User: Which surface of the head-tail connector protein from Alphaproteobacteria does this antibody Fv cover?

Target: MTDLSALKLHLRLDADDTSEDTLLEAKLAAATAMARAYTGTSRTGPVRDEAILKIAAELYENREADAAPVEALRLLDPFRNWTFG

Starting Fv: VH: DVQLQESGPSLVKPSQTLSLTCSVTGDSISRKLWSWIRKFPGNRLEYMGYVRSKKNKGYNPSLKSRISITRDTSKNQYYLDLNSVTTEDTATYYCANLNFGYWGQGTLVTVSA VL: DIVLTQSPATLSVTPGNSVSLSCRASQSIGTYLHWYQQKSHESPRLLIKYASLSMSGIPSRFSGSGSGTDFTLSINSVETEDFGMYFCQQDSGELDTFGGGTKLEIK

Predicted complex (target, then binder):
Amino acid sequence: MTDLSALKLHLRLDADDTSEDTLLEAKLAAATAMARAYTGTSRTGPVRDEAILKIAAELYENREADAAPVEALRLLDPFRNWTFG
Amino acid sequence: DVQLQESGPSLVKPSQTLSLTCSVTGDSISRKLWSWIRKFPGNRLEYMGYVRSKKNKGYNPSLKSRISITRDTSKNQYYLDLNSVTTEDTATYYCANLNFGYWGQGTLVTVSA
Amino acid sequence: DIVLTQSPATLSVTPGNSVSLSCRASQSIGTYLHWYQQKSHESPRLLIKYASLSMSGIPSRFSGSGSGTDFTLSINSVETEDFGMYFCQQDSGELDTFGGGTKLEIK
């Protein structure tokens, strides 16, 4: 599961520092939506969760980010377009 | 394109403070984690510490009493201060953002009497 | 402190042959292990993030594997431009650490 505490750990932010929680939750939501759009599915799993963390971290650290980082997309590729679609 | 450039003295006497500046161009330093790393003779790398903000800094325990890393967002720069240097602090010093793979060219600082 | 132990310290290889470089962590770091190449008089170059994810522009002959405590960088069909130092780095704990490096040199 990707959540706020996992994102803070990934970014090396203090768990007790809640000053940016609303921003970080918005980045997680955006990252989840990007993963869904890229794969065409909402299936969960450890690999998808890791990709979402990487996307959310990119969106947080790079104000001009407009795409998921390549390493996140590579994690999502096995799930892409394999549904009955 | 993002570039990092170290600047500061190349020669420092023992017991003095080593002060270096990293100038970052092509991106804002806000929200990103900015590090200092040094490479000793013999190719050993040592992570010295990082700064993201006043509340989010970390220092290598072996240096904690001597090191300070600070930033100035208006200049888009961050800094290393290493107090009470000895000849064992002779190294090539790099500024870096390891998450994005950005490194400066490195600057050799020699500590000798 | 999370200690990263790289082995061997030096690898001598004839171009065209394949090699594997080892990095072992003193405690589990999940996949928070990254690989760098550093040639003489150059800054380190990030090759692999998160144990196995090659950076854009890195030749396909480089690949990474592992999780937890044991990690490997593989170079298939080593080329002359590949000689130099290789470092692993972790960012799982409070502070980053680097391995001691492996020197890849011509046999």

Expert: It covers a largely helical patch bearing Glu58, Glu61 and Glu71, interspersed with basic residues, plus the loop around Arg12. All structures and outcomes here are computed, with no affinity measurements behind them. Numbering is sequential along each chain, and binder residues are marked heavy or light.

Target Glu61 meets heavy Lys32, Arg52, Asn99 and Phe100. Target Arg12 forms a salt bridge with light Asp96 and hydrogen bonds with the CDR-L3 backbone, while light Tyr32 and Tyr50 engage target His10. This Fv is the first incumbent, the best design so far, on which a mutant is built and against which it is judged.

User: What happens with heavy Lys32Asn plus light Tyr50Phe, Asp91Ser and Gly93Tyr?

Expert: The calculation disfavors this mutant, so the incumbent stays. Heavy Lys32 originally rests against target Glu61 and bonds to its backbone, light Tyr50 hydrogen-bonds to target His10, and light Asp91 and Gly93 hold target Arg12 through their backbones. The mutant cannot be placed reliably. Losing the tyrosine hydroxyl or crowding the glycine site might hurt, but the four edits cannot be separated.

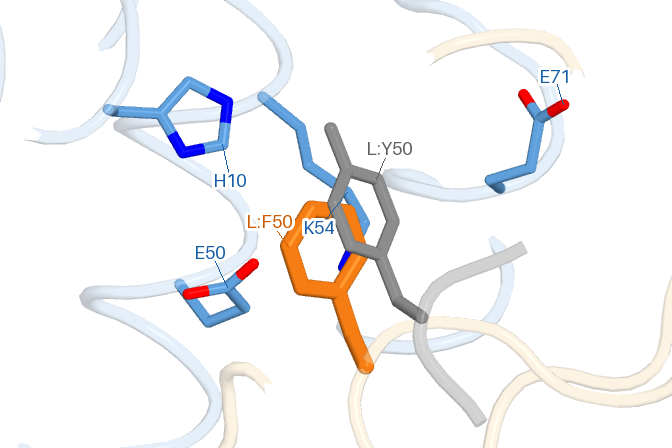
Light Tyr50Phe near target His10, Glu50, Lys54 and Glu71, with the old side chain gray, the new one orange and target residues blue. Dashes in these pictures mark polar contacts in a single prediction; the text counts only contacts that most of the models share.

User: And heavy Arg52Phe with light Tyr32His?

Expert: The pair is predicted to impair binding and is dropped. Heavy Arg52, in CDR-H2, forms a salt bridge with target Glu61, bonds to the Leu11 backbone and lies against Leu13. Phenylalanine can supply neither polar interaction, and histidine may not reproduce the bond from light Tyr32 to target His10. Both explanations are inferences, since no dependable complex emerges.

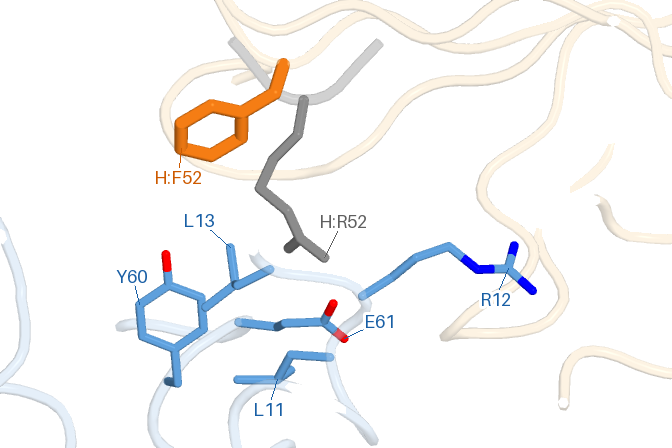
Heavy Arg52Phe, laid onto the earlier design's pose, with target Leu11, Leu13 and Glu61.

User: What about light Ser54Leu alone?

Expert: The modelled interface is essentially unchanged, and serine stays. This CDR-L2 position hydrogen-bonds to target Arg74 through its backbone both before and after, which probably explains why exchanging a small polar side chain for a hydrophobic one matters so little.

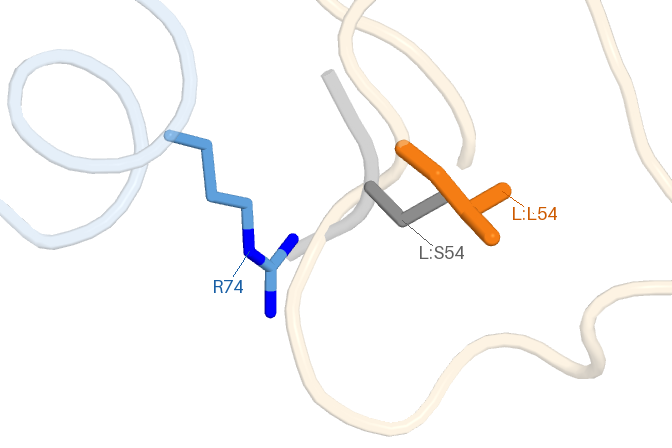
Light Ser54Leu with target Arg74.

User: How does heavy Ile29Met fare with light Asp91Ser, Ser92Lys and Glu94Tyr?

Expert: It is a predicted gain, and all four edits enter the incumbent. The contacts do not explain it. Heavy position 29 has no persistent target contact either way, light 91 keeps its backbone bond to target Arg12, and light 92 and 94 still only graze that arginine. Heavy Leu33 even loses its packing there. Removing two acids and adding a lysine may suit an acidic target, but no edit can be credited individually.

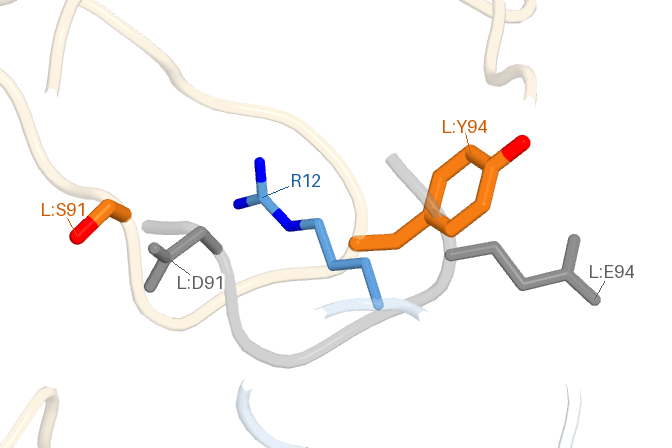
Light Asp91Ser and Glu94Tyr with target Arg12.

User: What do heavy Ser30Ala and light Tyr32Phe do?

Expert: Predicted binding stays about level, so neither is kept. Heavy Ala30 settles against target Arg63, which serine only brushed. Light Phe32 gives up the tyrosine's hydrogen bonds to target His10 and Glu50 but packs against both, and against Lys54. Elsewhere, light Thr31 gains a bond to target Lys54 and light Lys49 a salt bridge to target Glu58, perhaps offsetting the missing hydroxyl.

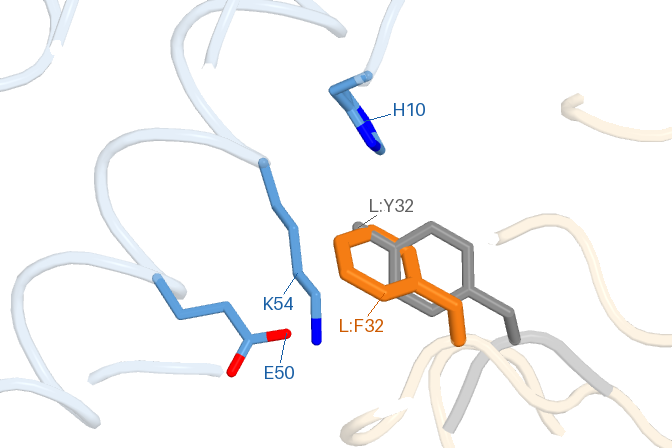
Light Tyr32Phe with target His10, Glu50 and Lys54.

User: What is the result of heavy Arg52Lys?

Expert: A large predicted loss, and arginine stays. Heavy Arg52 links target Glu61 to the Leu11 backbone while touching Leu13; with lysine, no trustworthy binding arrangement is found. Because this single edit preserves the charge, charge alone appears insufficient. Arginine's flat guanidinium group can donate hydrogen bonds in several directions, probably spanning partners that lysine's one amino group cannot.

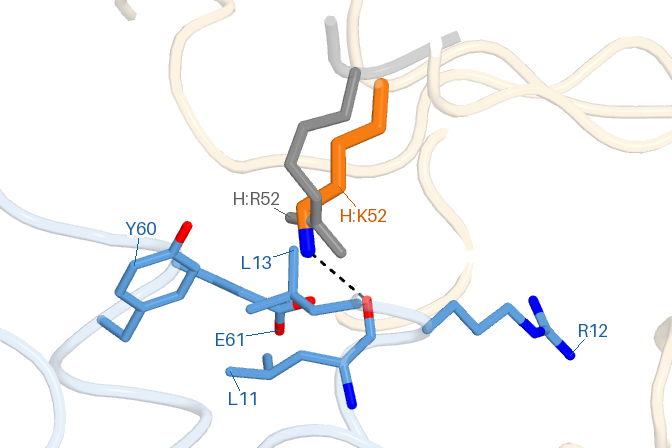
Heavy Arg52Lys with target Leu11, Leu13, Tyr60 and Glu61.

User: How about heavy Leu33Thr and Asn56Gly with light Tyr32Lys and Leu95Ile?

Expert: The calculation strongly disfavors them, leaving the incumbent in place. Heavy Asn56 bonds to the target Arg12 backbone, and light Tyr32 both packs against and bonds to target His10 and Glu50, whereas the two leucines make only glancing contact. Removing the amide and the aromatic ring together is a plausible cause, though the mutant's placement is too uncertain to confirm it.

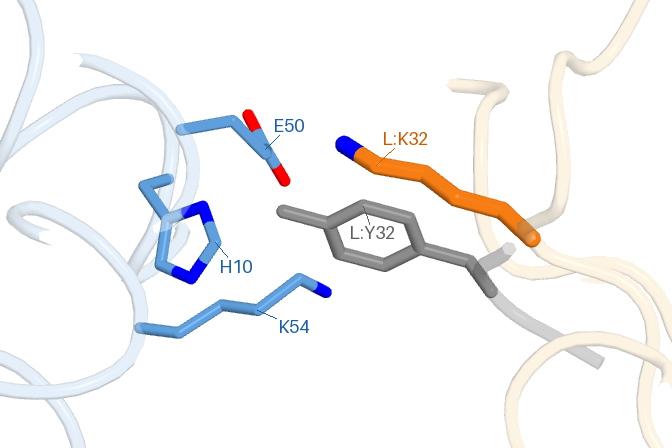
Light Tyr32Lys with target His10, Glu50 and Lys54.

User: And heavy Leu33Ile by itself?

Expert: The calculation has no clear preference, so leucine remains. In CDR-H1, isoleucine packs against target Arg12, where leucine only skims Arg12 and Glu61. Contacts also appear from heavy Arg31 to target Arg63, and from light Thr31 and Tyr32 to target Lys54. Extra contacts evidently need not bring a predicted advantage.

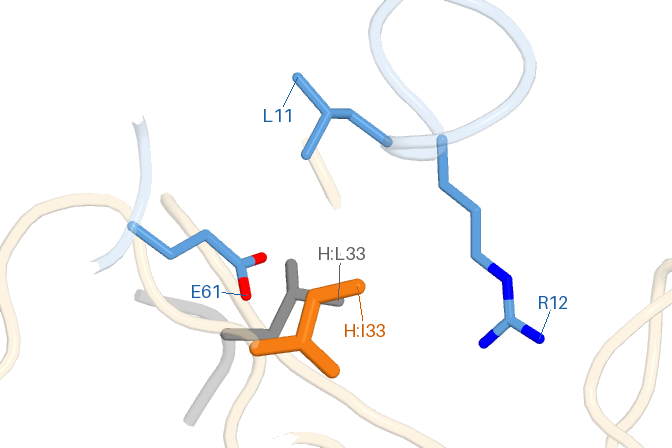
Heavy Leu33Ile with target Leu11, Arg12 and Glu61.

User: What comes of heavy Asn99Lys with light Leu95Gln?

Expert: They are predicted to stabilize the complex, and both are carried forward. In CDR-H3, asparagine's hydrogen bond to target Glu61 becomes a lysine salt bridge, placing another positive group at the acid that heavy Arg52 engages. Light position 95 remains marginal to target Arg12, so the bridge is the likelier cause, although it is not tested alone. Meanwhile, light Tyr32 exchanges its bond to target His10 for one to Lys54, and light Tyr50 gains a backbone bond to target Arg74.

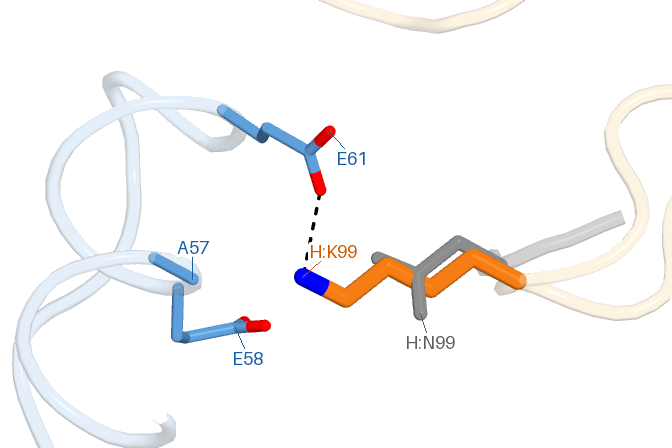
Heavy Asn99Lys with target Ala57, Glu58 and Glu61.

User: What does light Gln95Ser do?

Expert: It brings neither predicted gain nor loss, and glutamine stays. Both residues sit at the fringe of target Arg12, suggesting that the length of this polar CDR-L3 side chain matters little.

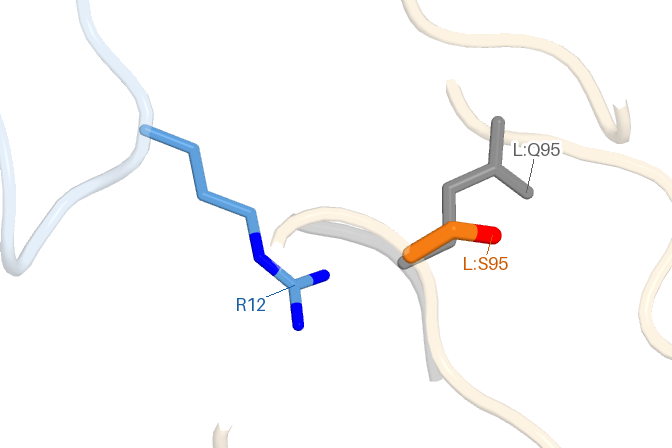
Light Gln95Ser with target Arg12.

User: And heavy Ser28Phe, Arg31Ser and Leu33Ile with light Leu53Tyr?

Expert: The modelled interface deteriorates sharply, and the mutant is set aside. In the incumbent, heavy Arg31 lies against target Leu23 and Tyr60 and bonds to the Tyr60 backbone, despite the nearby positive Lys27 and Arg63. Light Leu53 covers target Val70, Glu71 and Arg74, while heavy Ser28 and Leu33 hardly reach the target. The new contacts are unresolved. Heavy Leu33Ile is neutral alone in an earlier incumbent, so suspicion falls more on shortening heavy Arg31 or adding the bulky rings.

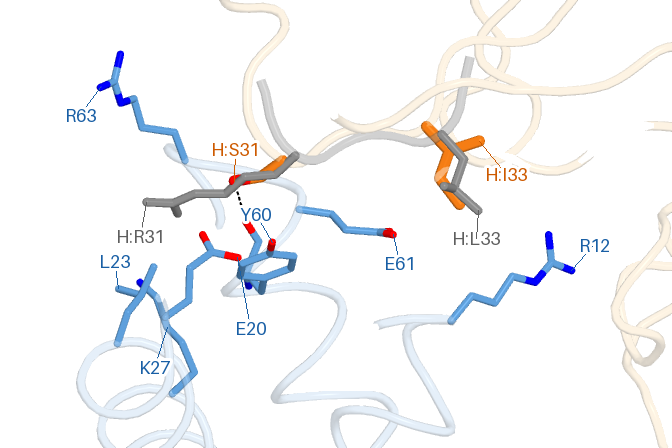
Heavy Arg31Ser and Leu33Ile with target Arg12, Leu23, Lys27, Tyr60 and Arg63.

User: What about heavy Arg31Lys with light Tyr50Pro, Gly93Ser and Tyr94Leu?

Expert: This set is predicted to impair binding severely and is not retained. It alters heavy Arg31 at target Tyr60, light Tyr50 at target Lys54, Glu71 and Arg74, and light Gly93 and Tyr94, whose backbones bond to target Arg12. Proline removes an aromatic surface and constrains the backbone, while serine may resist a conformation open to glycine. Without a credible model of the mutant complex, these remain possibilities.

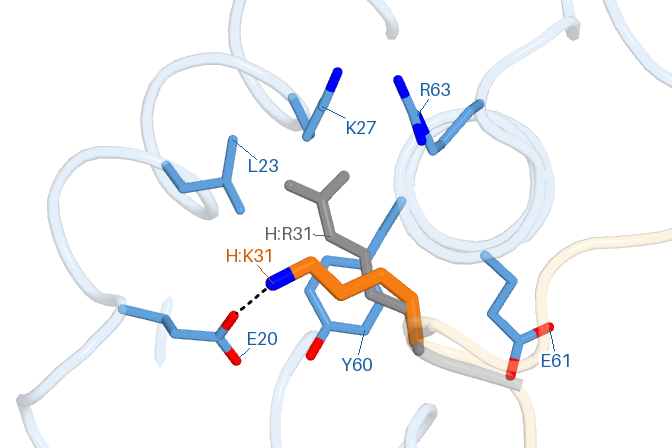
Heavy Arg31Lys with target Leu23, Lys27, Tyr60 and Arg63.

User: How do light Tyr32Ser and Leu53Asp compare with the incumbent?

Expert: They are predicted to destabilize the complex, so neither is adopted. Light Tyr32 packs against target His10 and Glu50 and bonds to Glu50 and Lys54; the short serine maintains none of this. Light Asp53 gains a salt bridge with target Arg74, but loses leucine's contact with Val70 and brings negative charge beside Glu71. Light Tyr50 also loses its backbone bond to target Arg74. Lost contacts and repulsion plausibly outweigh the new bridge.

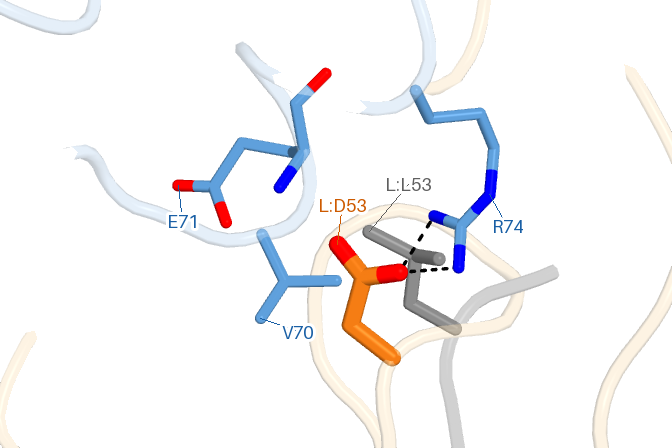
Light Leu53Asp with target Val70, Glu71 and Arg74.

User: What happens with heavy Arg31Trp and Lys32His plus light Tyr50Lys and Gly93Trp?

Expert: The predicted loss is large, and the incumbent stands. The original heavy residues bond to the backbone of target Tyr60 and Glu61, light Tyr50 leans on target Lys54 and Glu71, and light Gly93 bonds to target Arg12. Tryptophan may be too bulky, particularly in place of glycine, but several parts of the interface change at once and the resulting geometry is uncertain.

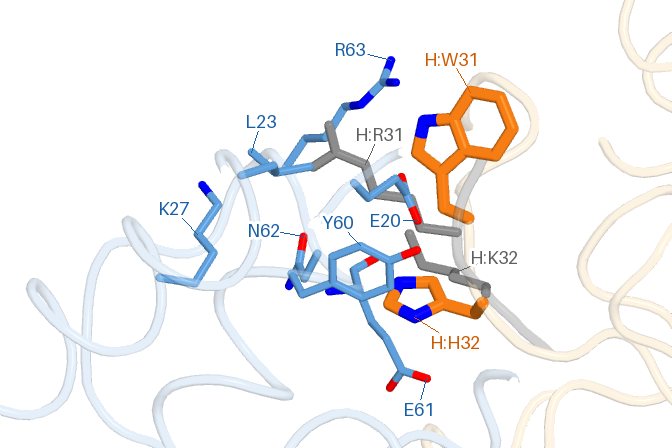
Heavy Arg31Trp and Lys32His, laid onto the earlier design's pose, with target Leu23, Tyr60, Glu61 and Arg63.

User: And heavy Gly58Arg?

Expert: It is predicted to improve binding and joins the incumbent. Glycine at this CDR-H2 position makes no lasting target contact, whereas arginine reaches target Asp14 and forms a salt bridge. Heavy Leu33 also regains packing against target Arg12, and light Tyr94 picks up target Leu9. Here the gain belongs to one edit, most likely because a long positive side chain recruits an additional acid on the target's loop.

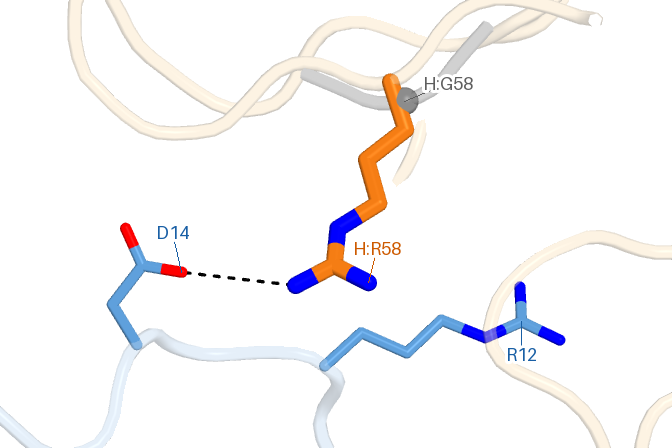
Heavy Gly58Arg with target Arg12 and Asp14.

User: What does light Gln95Ser do in this incumbent?

Expert: The calculation is again indifferent, and glutamine is retained. Either side chain scarcely meets target Arg12. Heavy Leu33 loses its packing against that arginine without evident cost, suggesting that this contact contributes little.

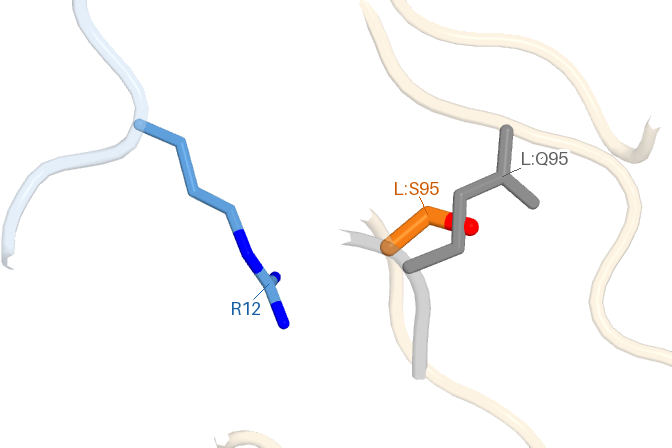
Light Gln95Ser beside target Arg12.

User: How about heavy Ser30Asn with light Leu53Met?

Expert: The modelled interface deteriorates, so the incumbent holds. Heavy position 30 only brushes target Glu61 before and after. Light Met53 keeps leucine's contacts with target Glu71 and Arg74 and adds Val70, while heavy Lys99 gains packing against target Glu61. These contacts do not account for the loss, and neither edit can be singled out.

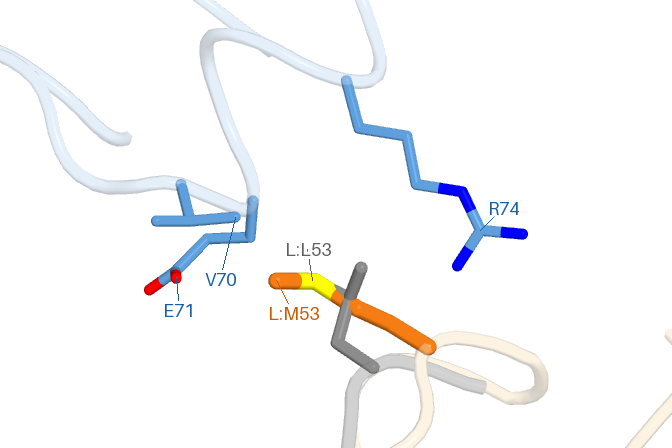
Light Leu53Met with target Val70, Glu71 and Arg74.

User: Which design is best overall?

Expert: The one carrying heavy Ile29Met, Gly58Arg and Asn99Lys with light Asp91Ser, Ser92Lys, Glu94Tyr and Leu95Gln. The calculation favors it greatly over the start, with moderate confidence in its interface.

Its sequence: VH: DVQLQESGPSLVKPSQTLSLTCSVTGDSMSRKLWSWIRKFPGNRLEYMGYVRSKKNKRYNPSLKSRISITRDTSKNQYYLDLNSVTTEDTATYYCANLKFGYWGQGTLVTVSA VL: DIVLTQSPATLSVTPGNSVSLSCRASQSIGTYLHWYQQKSHESPRLLIKYASLSMSGIPSRFSGSGSGTDFTLSINSVETEDFGMYFCQQSKGYQDTFGGGTKLEIK

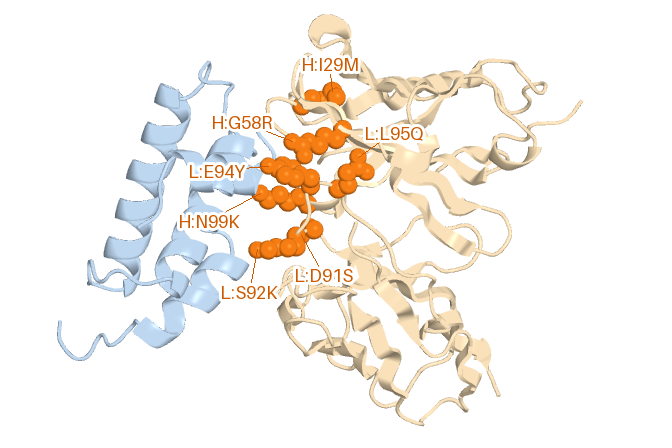
The whole final complex, with the target pale blue, the binder pale orange and side chains that differ from the start as orange spheres.

User: What does this target want from a binder?

Expert: The predictions favor positive side chains placed at its acids: heavy Arg52 and Lys99 at target Glu61, heavy Arg58 at target Asp14, and light Lys49 at target Glu71. The two arginines have the clearest support, and lysine is no substitute at heavy 52.

Target Arg12 is held by light Asp96, heavy Asn56 and the backbones of light Ser91, Gly93 and Tyr94. Around it, the favored design keeps an aromatic ring at light 32 against target His10 and Glu50, light Tyr50 and Leu53 beside target Glu71, heavy Phe100 on target Glu58, and heavy Arg31 on target Tyr60. Those preferences are less certain, resting on modelled contacts or combined edits.

Light 54 and 95 tolerate the single substitutions tried. The predictions argue against combinations that strip the light chain's aromatic contacts, replace heavy Arg31 or light Leu53, or enlarge light Gly93, and they counsel caution over any new salt bridge that puts an acid beside one of the target's own.